Engineer: The surface this nanobody covers spans strands, loops and helical residues of an MmcQ/YjbR family DNA-binding protein from Pseudomonadota, and it mixes aromatic and other nonpolar side chains with charged ones.

The target sequence is MTPKQVEAAALALPGAALSIQWGDDRVYKVGGKMFAAMGAGKAPALSFKVGEVAFEMLIEREGVIPAPYLARAKWVQLTTLKAMDAVEIRERLGEAHRLVVEKLPKKLRPA

The starting nanobody is EVQLVESGGGLVQPGRSLTLSCAASGFDVIDGKMGWYRQAPGKQRELVAAISWDNTDLADSVKGRFTISRDNAKNSIYLQMNSLRPEDTALYYCAAKASMFSDEQYWGQGTQVTVSS

Here is the predicted structure of the unmutated complex.
């Protein structure tokens, strides 16, 4: 996937919103909480929330690392968008969104 | 532009308390890894406390006496310093890791804490 395709997929999720942090980081939030983030430039890294079992499995893959500063919160980082195919990236973005939504107060959840 | 502004330093007697504040702009504090560092005269700057997501970490020398907290509405972090000792005397800095994709760190100007009789 291209960075634009990744962003389109993230923002297509219910209640998803873009927040630009630290000048250049593209942070994807639902209910005020981030579920994914992408770096700047033409070859950005992509970070997203995962489940505990998925975390342990995914960090064994080439190009997938524990997200810096967020590993204890079970985030992984794709060091390149080529580390994962388009179908799986879409599934992981959807799963990240679901994991965050289920912990939101009901009034902050998307319809 | 990221900015960090510390306040709350001062002169206090041993055994007293102080609260330091750090107001952040240019990012949301809930999304960042932030902390307090201190530097005593002639010493190297050292980490005192860090906060990120739901996790906090404290230097061994301040465990049980200091706590770090976050107020998302005021976009600020705080260092509550209890049972202050003369060896806590230092210039205290607020710091933040700027990006999820970079090791760059932003610093405030610092606020002086002096613990003396």
């Amino acid at each position: 996937m291209t960075p634009k395709q990744v962003e389109a997929a993230a923002l297509a999720l219910p209640g998803a919103a873009l927040s630009i942090q630290w000048g250049d980081d593209r942070v994807y939030k639902v209910g005020g909480k981030m579920f994914a983030a992408m770096g700047a430039g033409k070859a950005p890294a992509l970070s997203f929330k995962v489940g505990e079992v998925a975390f342990e499995m995914l960090i064994e893959r080439e190009g997938v690392i524990p997200a810096p500063y967020l590993a204890r919160a079970k985030w992984v980082q794709l060091t390149t968008l080529k580390a994962m195919d388009a179908v799986e990236i879409r599934e992981r973005l959807g799963e990240a969104h679901r994991l965050v939504v289920e912990k939101l107060p009901k009034k902050l959840r998307p319809a | 532009e990221v900015q960090l502004v510390e306040s709350g330093g001062g002169l206090v007697q041993p055994g007293r308390s102080l609260t330091l504040s750090c107001a952040a702009s240019g990012f949301d504090v809930i999304d960042g890894k932030m902390g307090w560092y201190r530097q005593a005269p002639g010493k190297q700057r050292e980490l005192v406390a860090a906060i990120s997501w739901d996790n906090t970490d404290l230097a061994d020398s301040v465990k049980g006496r200091f706590t770090i907290s976050r107020d998302n509405a005021k976009n600020s972090i705080y260092l509550q310093m209890n049972s202050l000792r003369p060896e806590d005397t230092a210039l205290y800095y607020c710091a933040a890791k700027a990006s999820m994709f970079s090791d760059e760190q932003y610093w405030g100007q610092g606020t002086q804490v002096t613990v003396s009789s």

Analyst: Every structure and outcome here is a computed prediction, with no laboratory measurement behind it. Numbering runs sequentially along each chain, not by an antibody scheme. Residues are the binder's unless marked as the target's, and the parent is the best design so far.

Engineer: The first trial is F27H/A98L. F27 in CDR1 rests against target W22, and A98 in CDR3 makes a backbone hydrogen bond to it. Does the variant gain or lose affinity?

Analyst: It loses predicted affinity. No reliable binding arrangement emerges, so neither change can be singled out, though both may disturb the fit around target W22.

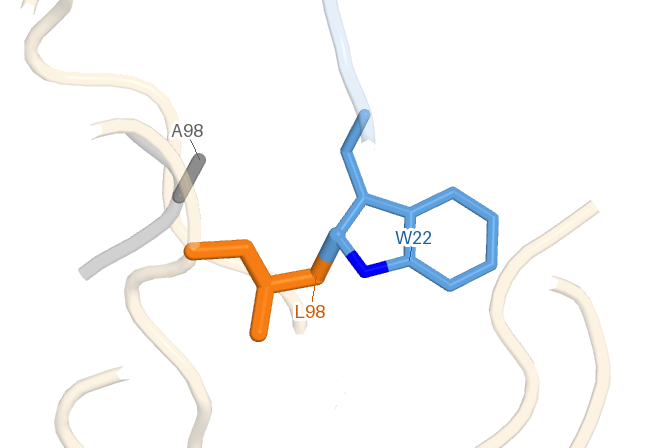
A98L beside target W22, with the old side chain gray, the new one orange and the target blue. The close-ups each come from a single predicted structure, whose polar contacts are dashed; the text goes by what most predictions agree on, which may be fewer bonds.

Engineer: N55 in CDR2 lies against target R72. Is N55D affinity-enhancing, affinity-reducing or affinity-neutral?

Analyst: Affinity-neutral in the prediction, so the parent stays. D55 forms a salt bridge with target R72, but the cost of taking water away from both charges may offset it.

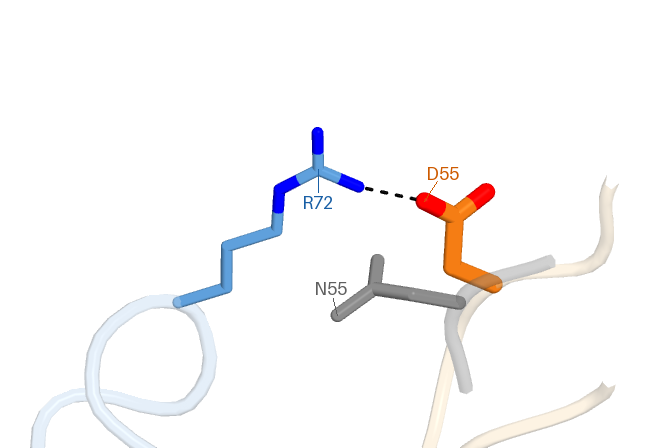
N55D with target R72.

Engineer: In W53Y/A98E, the CDR2 tryptophan being replaced touches target M34, L70, A73 and W75, while A98 has its bond to target W22. Does this variant bind less well?

Analyst: No, it is predicted to bind about as well, and the parent stays. Y53 keeps those contacts except target W75, and E98 only grazes target W22. A smaller aromatic ring seems able to do much the same job.

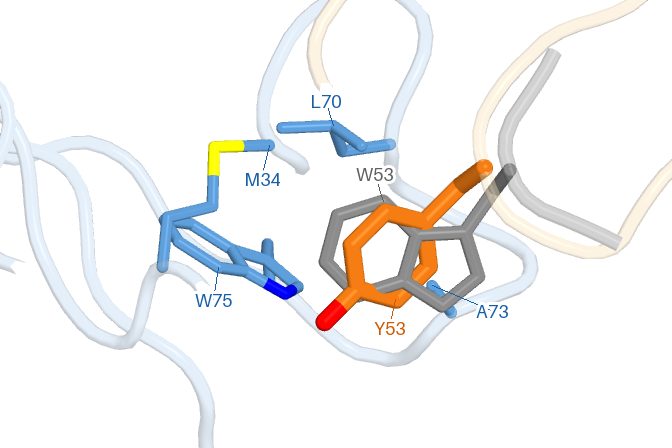
W53Y among target M34, L70, A73 and W75.

Engineer: Consider A98Y alone, at that same backbone bond to target W22. Does it raise, lower or preserve binding?

Analyst: It lowers predicted binding, and the complex becomes uncertain. A rigid ring may be harder to accommodate here than a flexible glutamate.

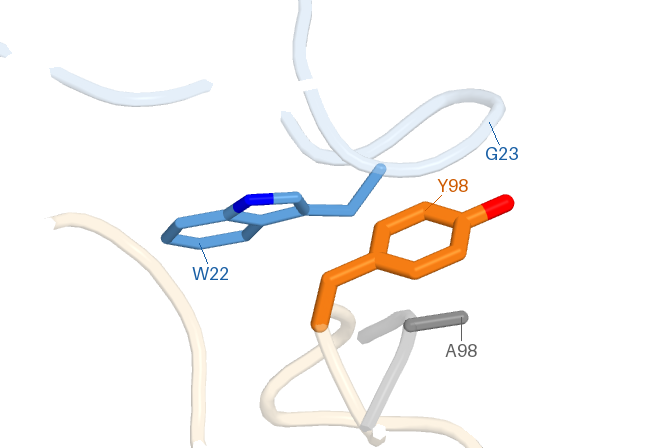
A98Y near target W22 and G23.

Engineer: Next is D31R/S52Y/F101H. D31 pairs with target K29 and touches target M34, S52 brushes target Y69, and F101 sits against target D25, A37, M38, G39, A45, S47 and Q77. Is it worth keeping?

Analyst: No, modelled binding declines, with no dependable placement of the binder. Arginine may repel target K29, and histidine may suit the phenylalanine's site poorly, but the three effects cannot be separated.

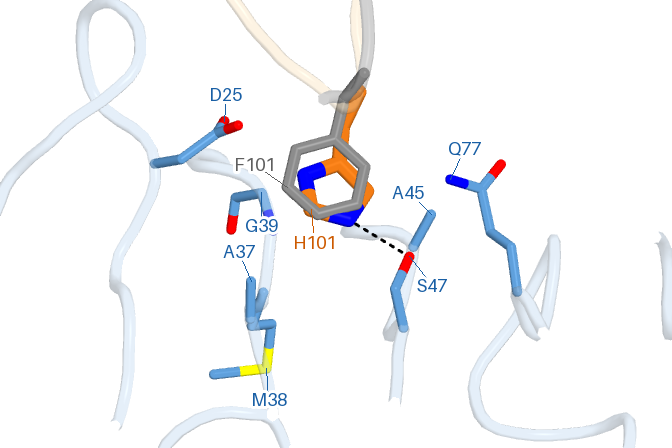
F101H with target D25, A37, M38, G39, A45, S47 and Q77.

Engineer: The binder's K33, in CDR1, leans on target Y69. Does K33I gain or lose affinity?

Analyst: It gains predicted affinity and becomes the parent. I33 touches both Y69 and L70 of the target, a largely nonpolar patch that plausibly prefers an uncharged neighbor.

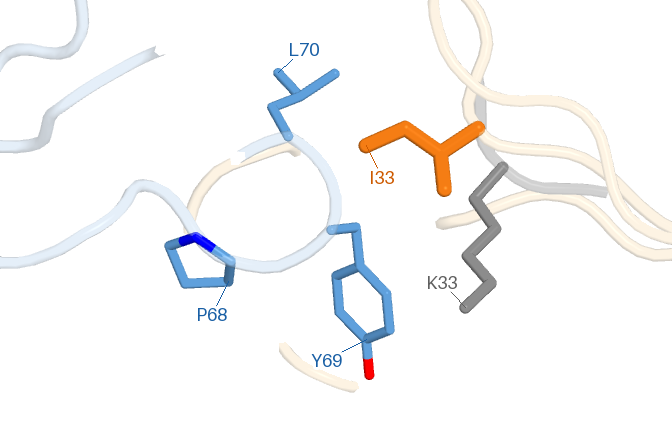
K33I beside target P68, Y69 and L70.

Engineer: I30 in this parent only skims target G32 and K33. How would you categorise I30M?

Analyst: As affinity-reducing, by prediction. M30 finds no lasting contact, and D28 loses its backbone hydrogen bond to target Q21. The longer side chain may unsettle CDR1.

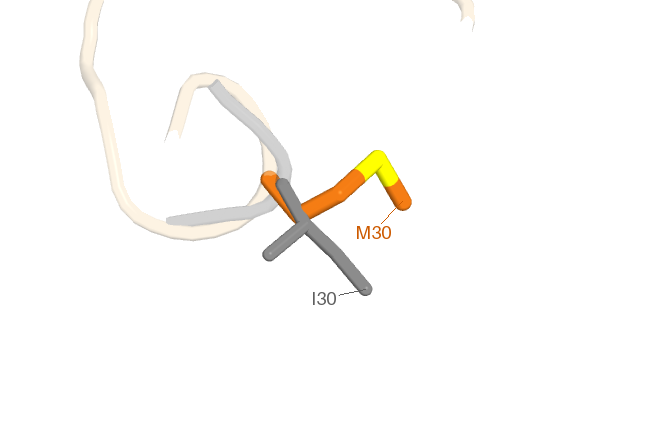
I30M, with the old binder laid onto the new pose and no target residue close enough to draw.

Engineer: A98 now has only slight contact with target W22. Does A98V bind less well than the parent?

Analyst: Yes, it is expected to bind far less well. There is no trustworthy arrangement to inspect, but branching so near the backbone might distort CDR3 in a way that alanine and glutamate do not.

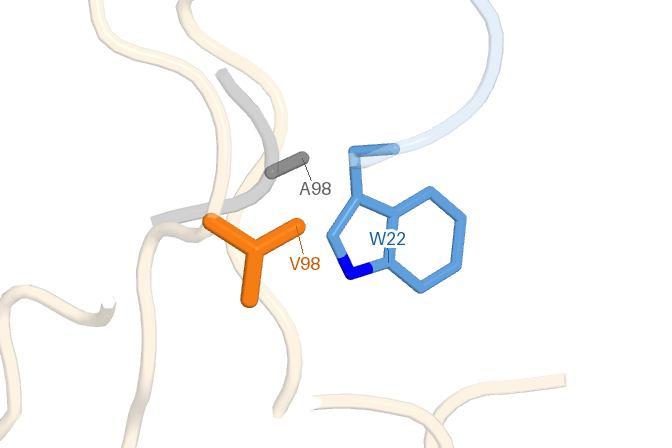
A98V next to target W22.

Engineer: Consider D28T/M100L. D28 hydrogen-bonds to target Q21 and forms a salt bridge with target K29. M100 touches target W22, M34, A37 and W75, and its backbone bonds to target D25. What happens to binding?

Analyst: Computed binding falls. T28 holds no stable contact, while L100 keeps just the backbone bond and target W22. Losing the aspartate's polar links is a plausible cause, although the leucine sheds contacts too.

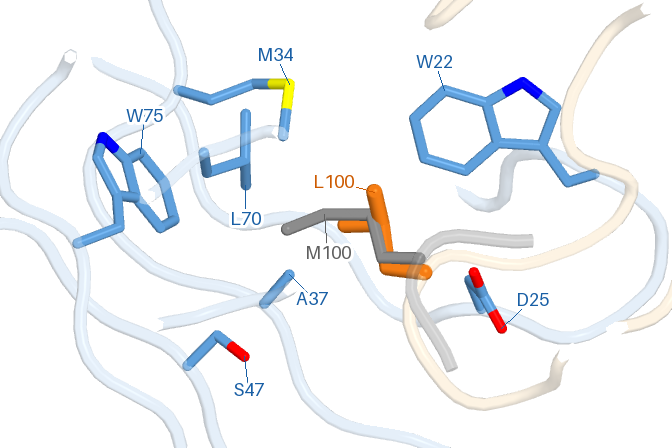
M100L among target W22, D25, M34, A37, S47, L70 and W75.

Engineer: The binder's G32 just reaches target W22. Would G32W be worth adopting?

Analyst: No, predicted binding declines sharply, and the binder has no clear placement. CDR1 may lack room for tryptophan, or need a backbone shape that glycine allows.

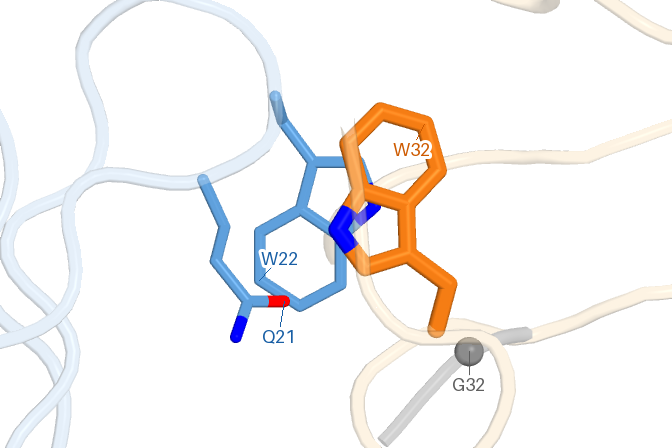
G32W near target Q21 and W22, with the variant laid onto the earlier design's pose.

Engineer: M100Y replaces the methionine lying against target W22, M34, A37 and W75. Is affinity gained or lost?

Analyst: Lost, in the prediction. Y100 touches target W22 and L70, keeps the backbone bond to target D25, and adds hydrogen bonds to target S47 and the backbone of target P68. These apparently do not repay the lost nonpolar packing or the cost of fitting a polar ring.

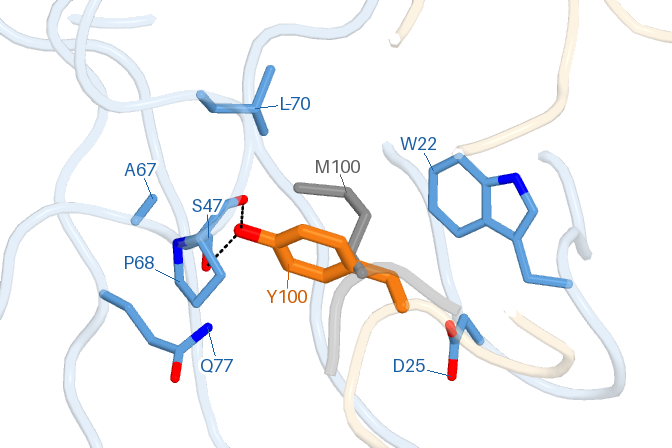
M100Y with target W22, D25, S47, A67, P68, L70 and Q77.

Engineer: F101 covers the broad patch around target A37, G39 and S47. Which category does F101T fall into?

Analyst: Strongly affinity-reducing, as modelled, with no convincing complex. Threonine is probably too small to cover what the ring covers.

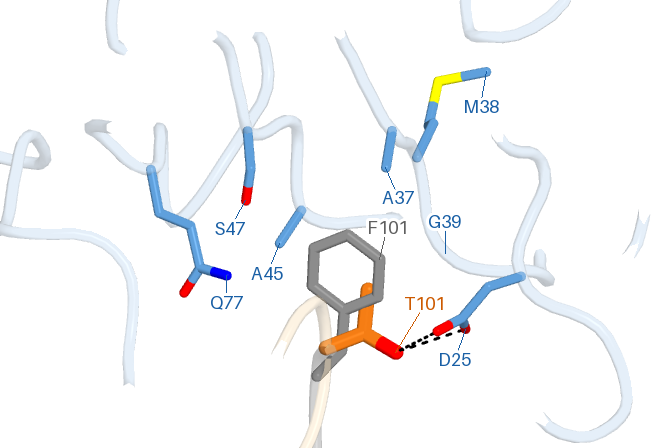
F101T with target D25, A37, M38, G39, A45, S47 and Q77.

Engineer: K97 in CDR3 rests on target Y69. Does K97R bind less well?

Analyst: No, it is predicted to bind better, and it joins K33I in the parent. R97 touches the same tyrosine, so the contacts alone do not explain the gain. Arginine's flat end may lie better against an aromatic ring.

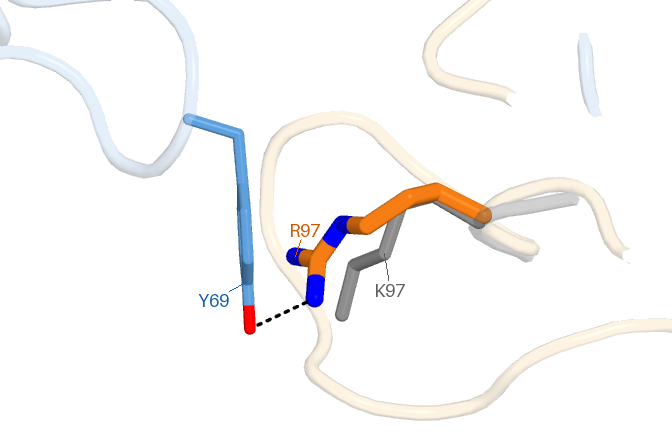
K97R beside target Y69.

Engineer: Consider W53Y/N55E/M100L. W53 now touches target K33, M34, K49, A73, W75 and V100, and N55 touches target R72. M100 meets target W22, M34, A37, L70 and W75. Is binding raised, lowered or preserved?

Analyst: Predicted binding rises, and all three changes carry forward. Y53 gives up target V100 but hydrogen-bonds to the backbone of target M34. E55 touches target R72 and A73, and L100 retains target W22, M34 and the backbone bond to target D25. The new hydrogen bond may help, though no change is isolated. Leucine is evidently acceptable here, which casts suspicion on D28T in the earlier pair.

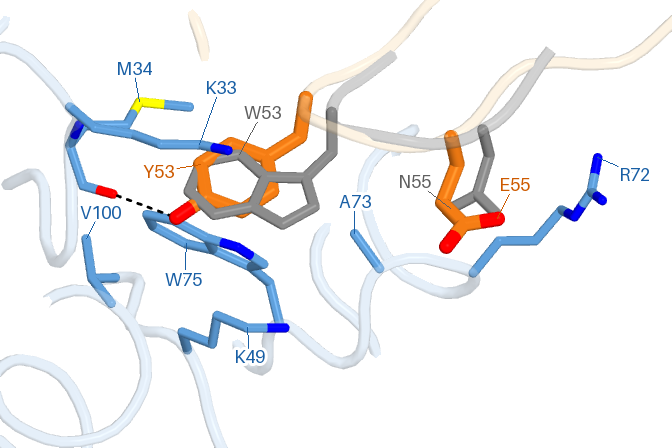
W53Y/N55E with target K33, M34, K49, R72, A73, W75 and V100.

Engineer: Y53G removes the ring lying against target K33, M34, K49, A73 and W75. Would it be worth keeping?

Analyst: No, expected binding drops steeply. G53 has no persistent contact, and L100 also loses target M34, suggesting that the ring supports neighboring packing as well as its own.

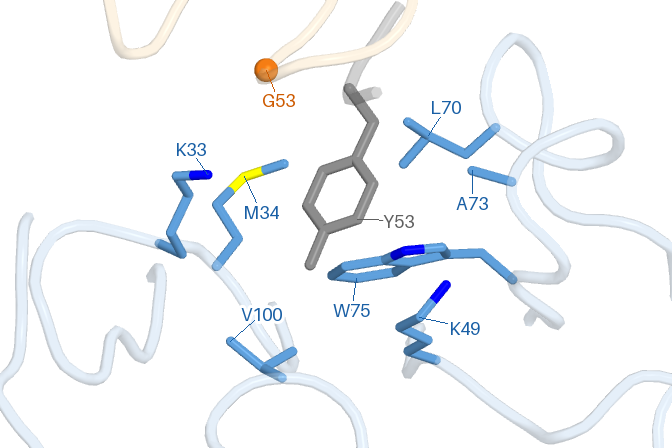
Y53G with target K33, M34, K49, L70, A73, W75 and V100.

Engineer: Now take I33L/S52Y/D54L. I33 touches target Y69 and L70, S52 hydrogen-bonds to that tyrosine's backbone, and D54 forms a salt bridge with target K33. Does it gain or lose affinity?

Analyst: It loses a great deal of predicted affinity. L33 only grazes target W22 and L70, Y52 rests on target Y69 without the hydrogen bond, and L54 hardly reaches target K33. D28 also loses its salt bridge and its backbone bond to target Q21, and Y53 loses target K33. The binder seems to shift, but any of the three changes could be responsible.

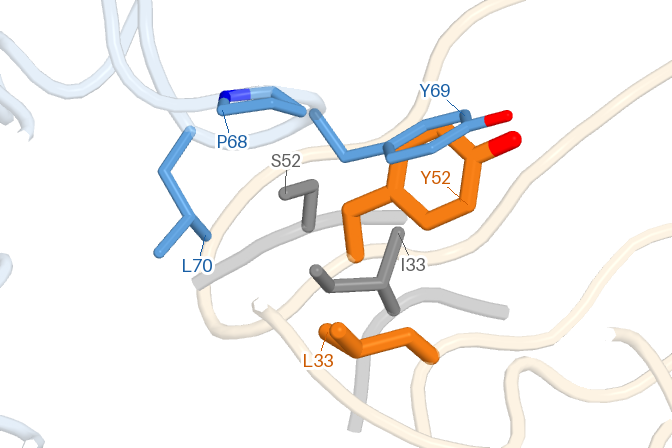
I33L/S52Y near target P68, Y69 and L70.

Engineer: I30 lightly touches target K29 and G32, and I33 sits against target Y69 and L70. How would you categorise I30S/I33A?

Analyst: Affinity-enhancing in the prediction, making it the new parent. S30 hydrogen-bonds to target K29, and A33 keeps target Y69. D31 switches its salt bridge from target K29 to target K33, which D54 releases, and the backbone bond of D28 moves from target Q21 to W22. Smaller side chains may let CDR1 settle differently, though neither earns the credit alone.

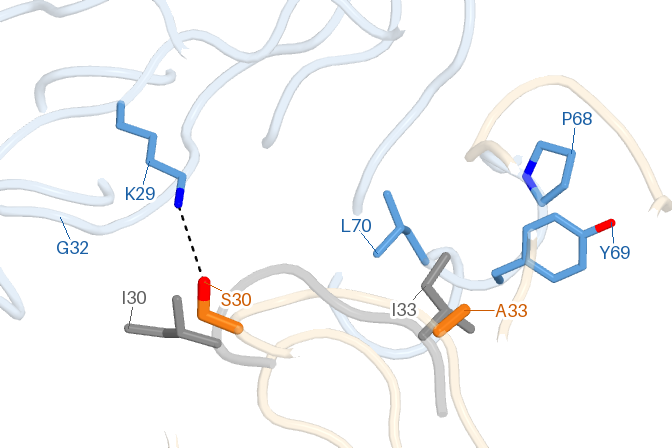
I30S/I33A with target K29, G32, P68, Y69 and L70.

Engineer: S99 in CDR3 hydrogen-bonds to target D25. Does S99G bind less well?

Analyst: Yes, far less well by prediction. G99 only brushes target W22, D25 and Y69. D31 regains target K29 and R97 gains a backbone bond to target W22, but D28 loses hydrogen bonds to target Q21 and W22, and D31 its packing against target K33. The serine probably both anchors the loop and limits its flexibility.

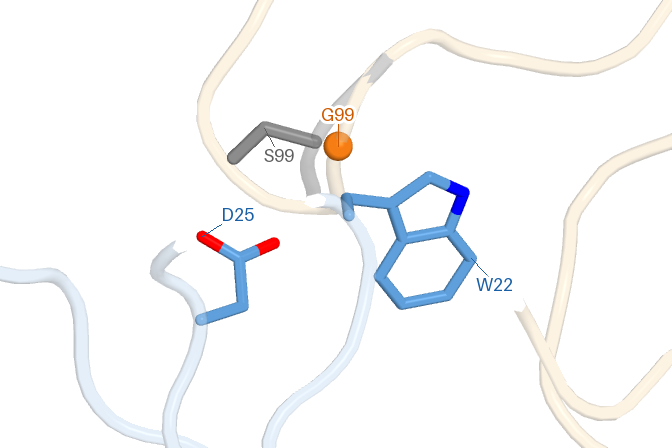
S99G beside target W22 and D25.

Engineer: Which design comes out best overall?

Analyst: The one carrying I30S/K33A/W53Y/N55E/K97R/M100L relative to the start. It is predicted to bind far better than the starting nanobody, with a confidently modelled interface.

Its sequence is EVQLVESGGGLVQPGRSLTLSCAASGFDVSDGAMGWYRQAPGKQRELVAAISYDETDLADSVKGRFTISRDNAKNSIYLQMNSLRPEDTALYYCAARASLFSDEQYWGQGTQVTVSS

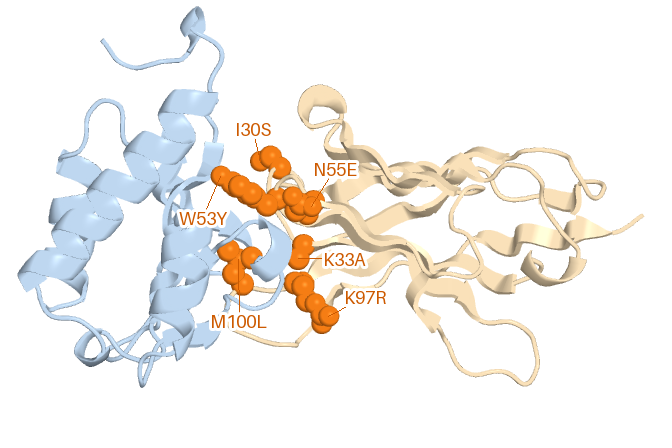
The whole final complex, with the target pale blue, the binder pale orange and side chains that differ from the start as orange spheres.

Engineer: So what does this target want from a binder?

Analyst: The predictions favor two aromatic anchors: Y53 against target M34, A73 and W75, and F101 over the patch around target A37 and S47. Position 100 suits leucine or methionine against target W22 and M34. Around target Y69, they favor arginine at 97 and an uncharged residue such as alanine or isoleucine at 33.

Polar links complete the modelled interface. S99 bonds to target D25, D28 and S30 engage target K29, and D31 pairs with target K33. Of these, only S99 is tested by a change on its own. E55 pairs with target R72, although a salt bridge there brings no clear gain by itself.

The predictions argue against stripping down the side chains at 53, 99 or 101, and against tryptophan at 32, methionine at 30, valine or tyrosine at 98, and tyrosine at 100, even with its extra hydrogen bonds.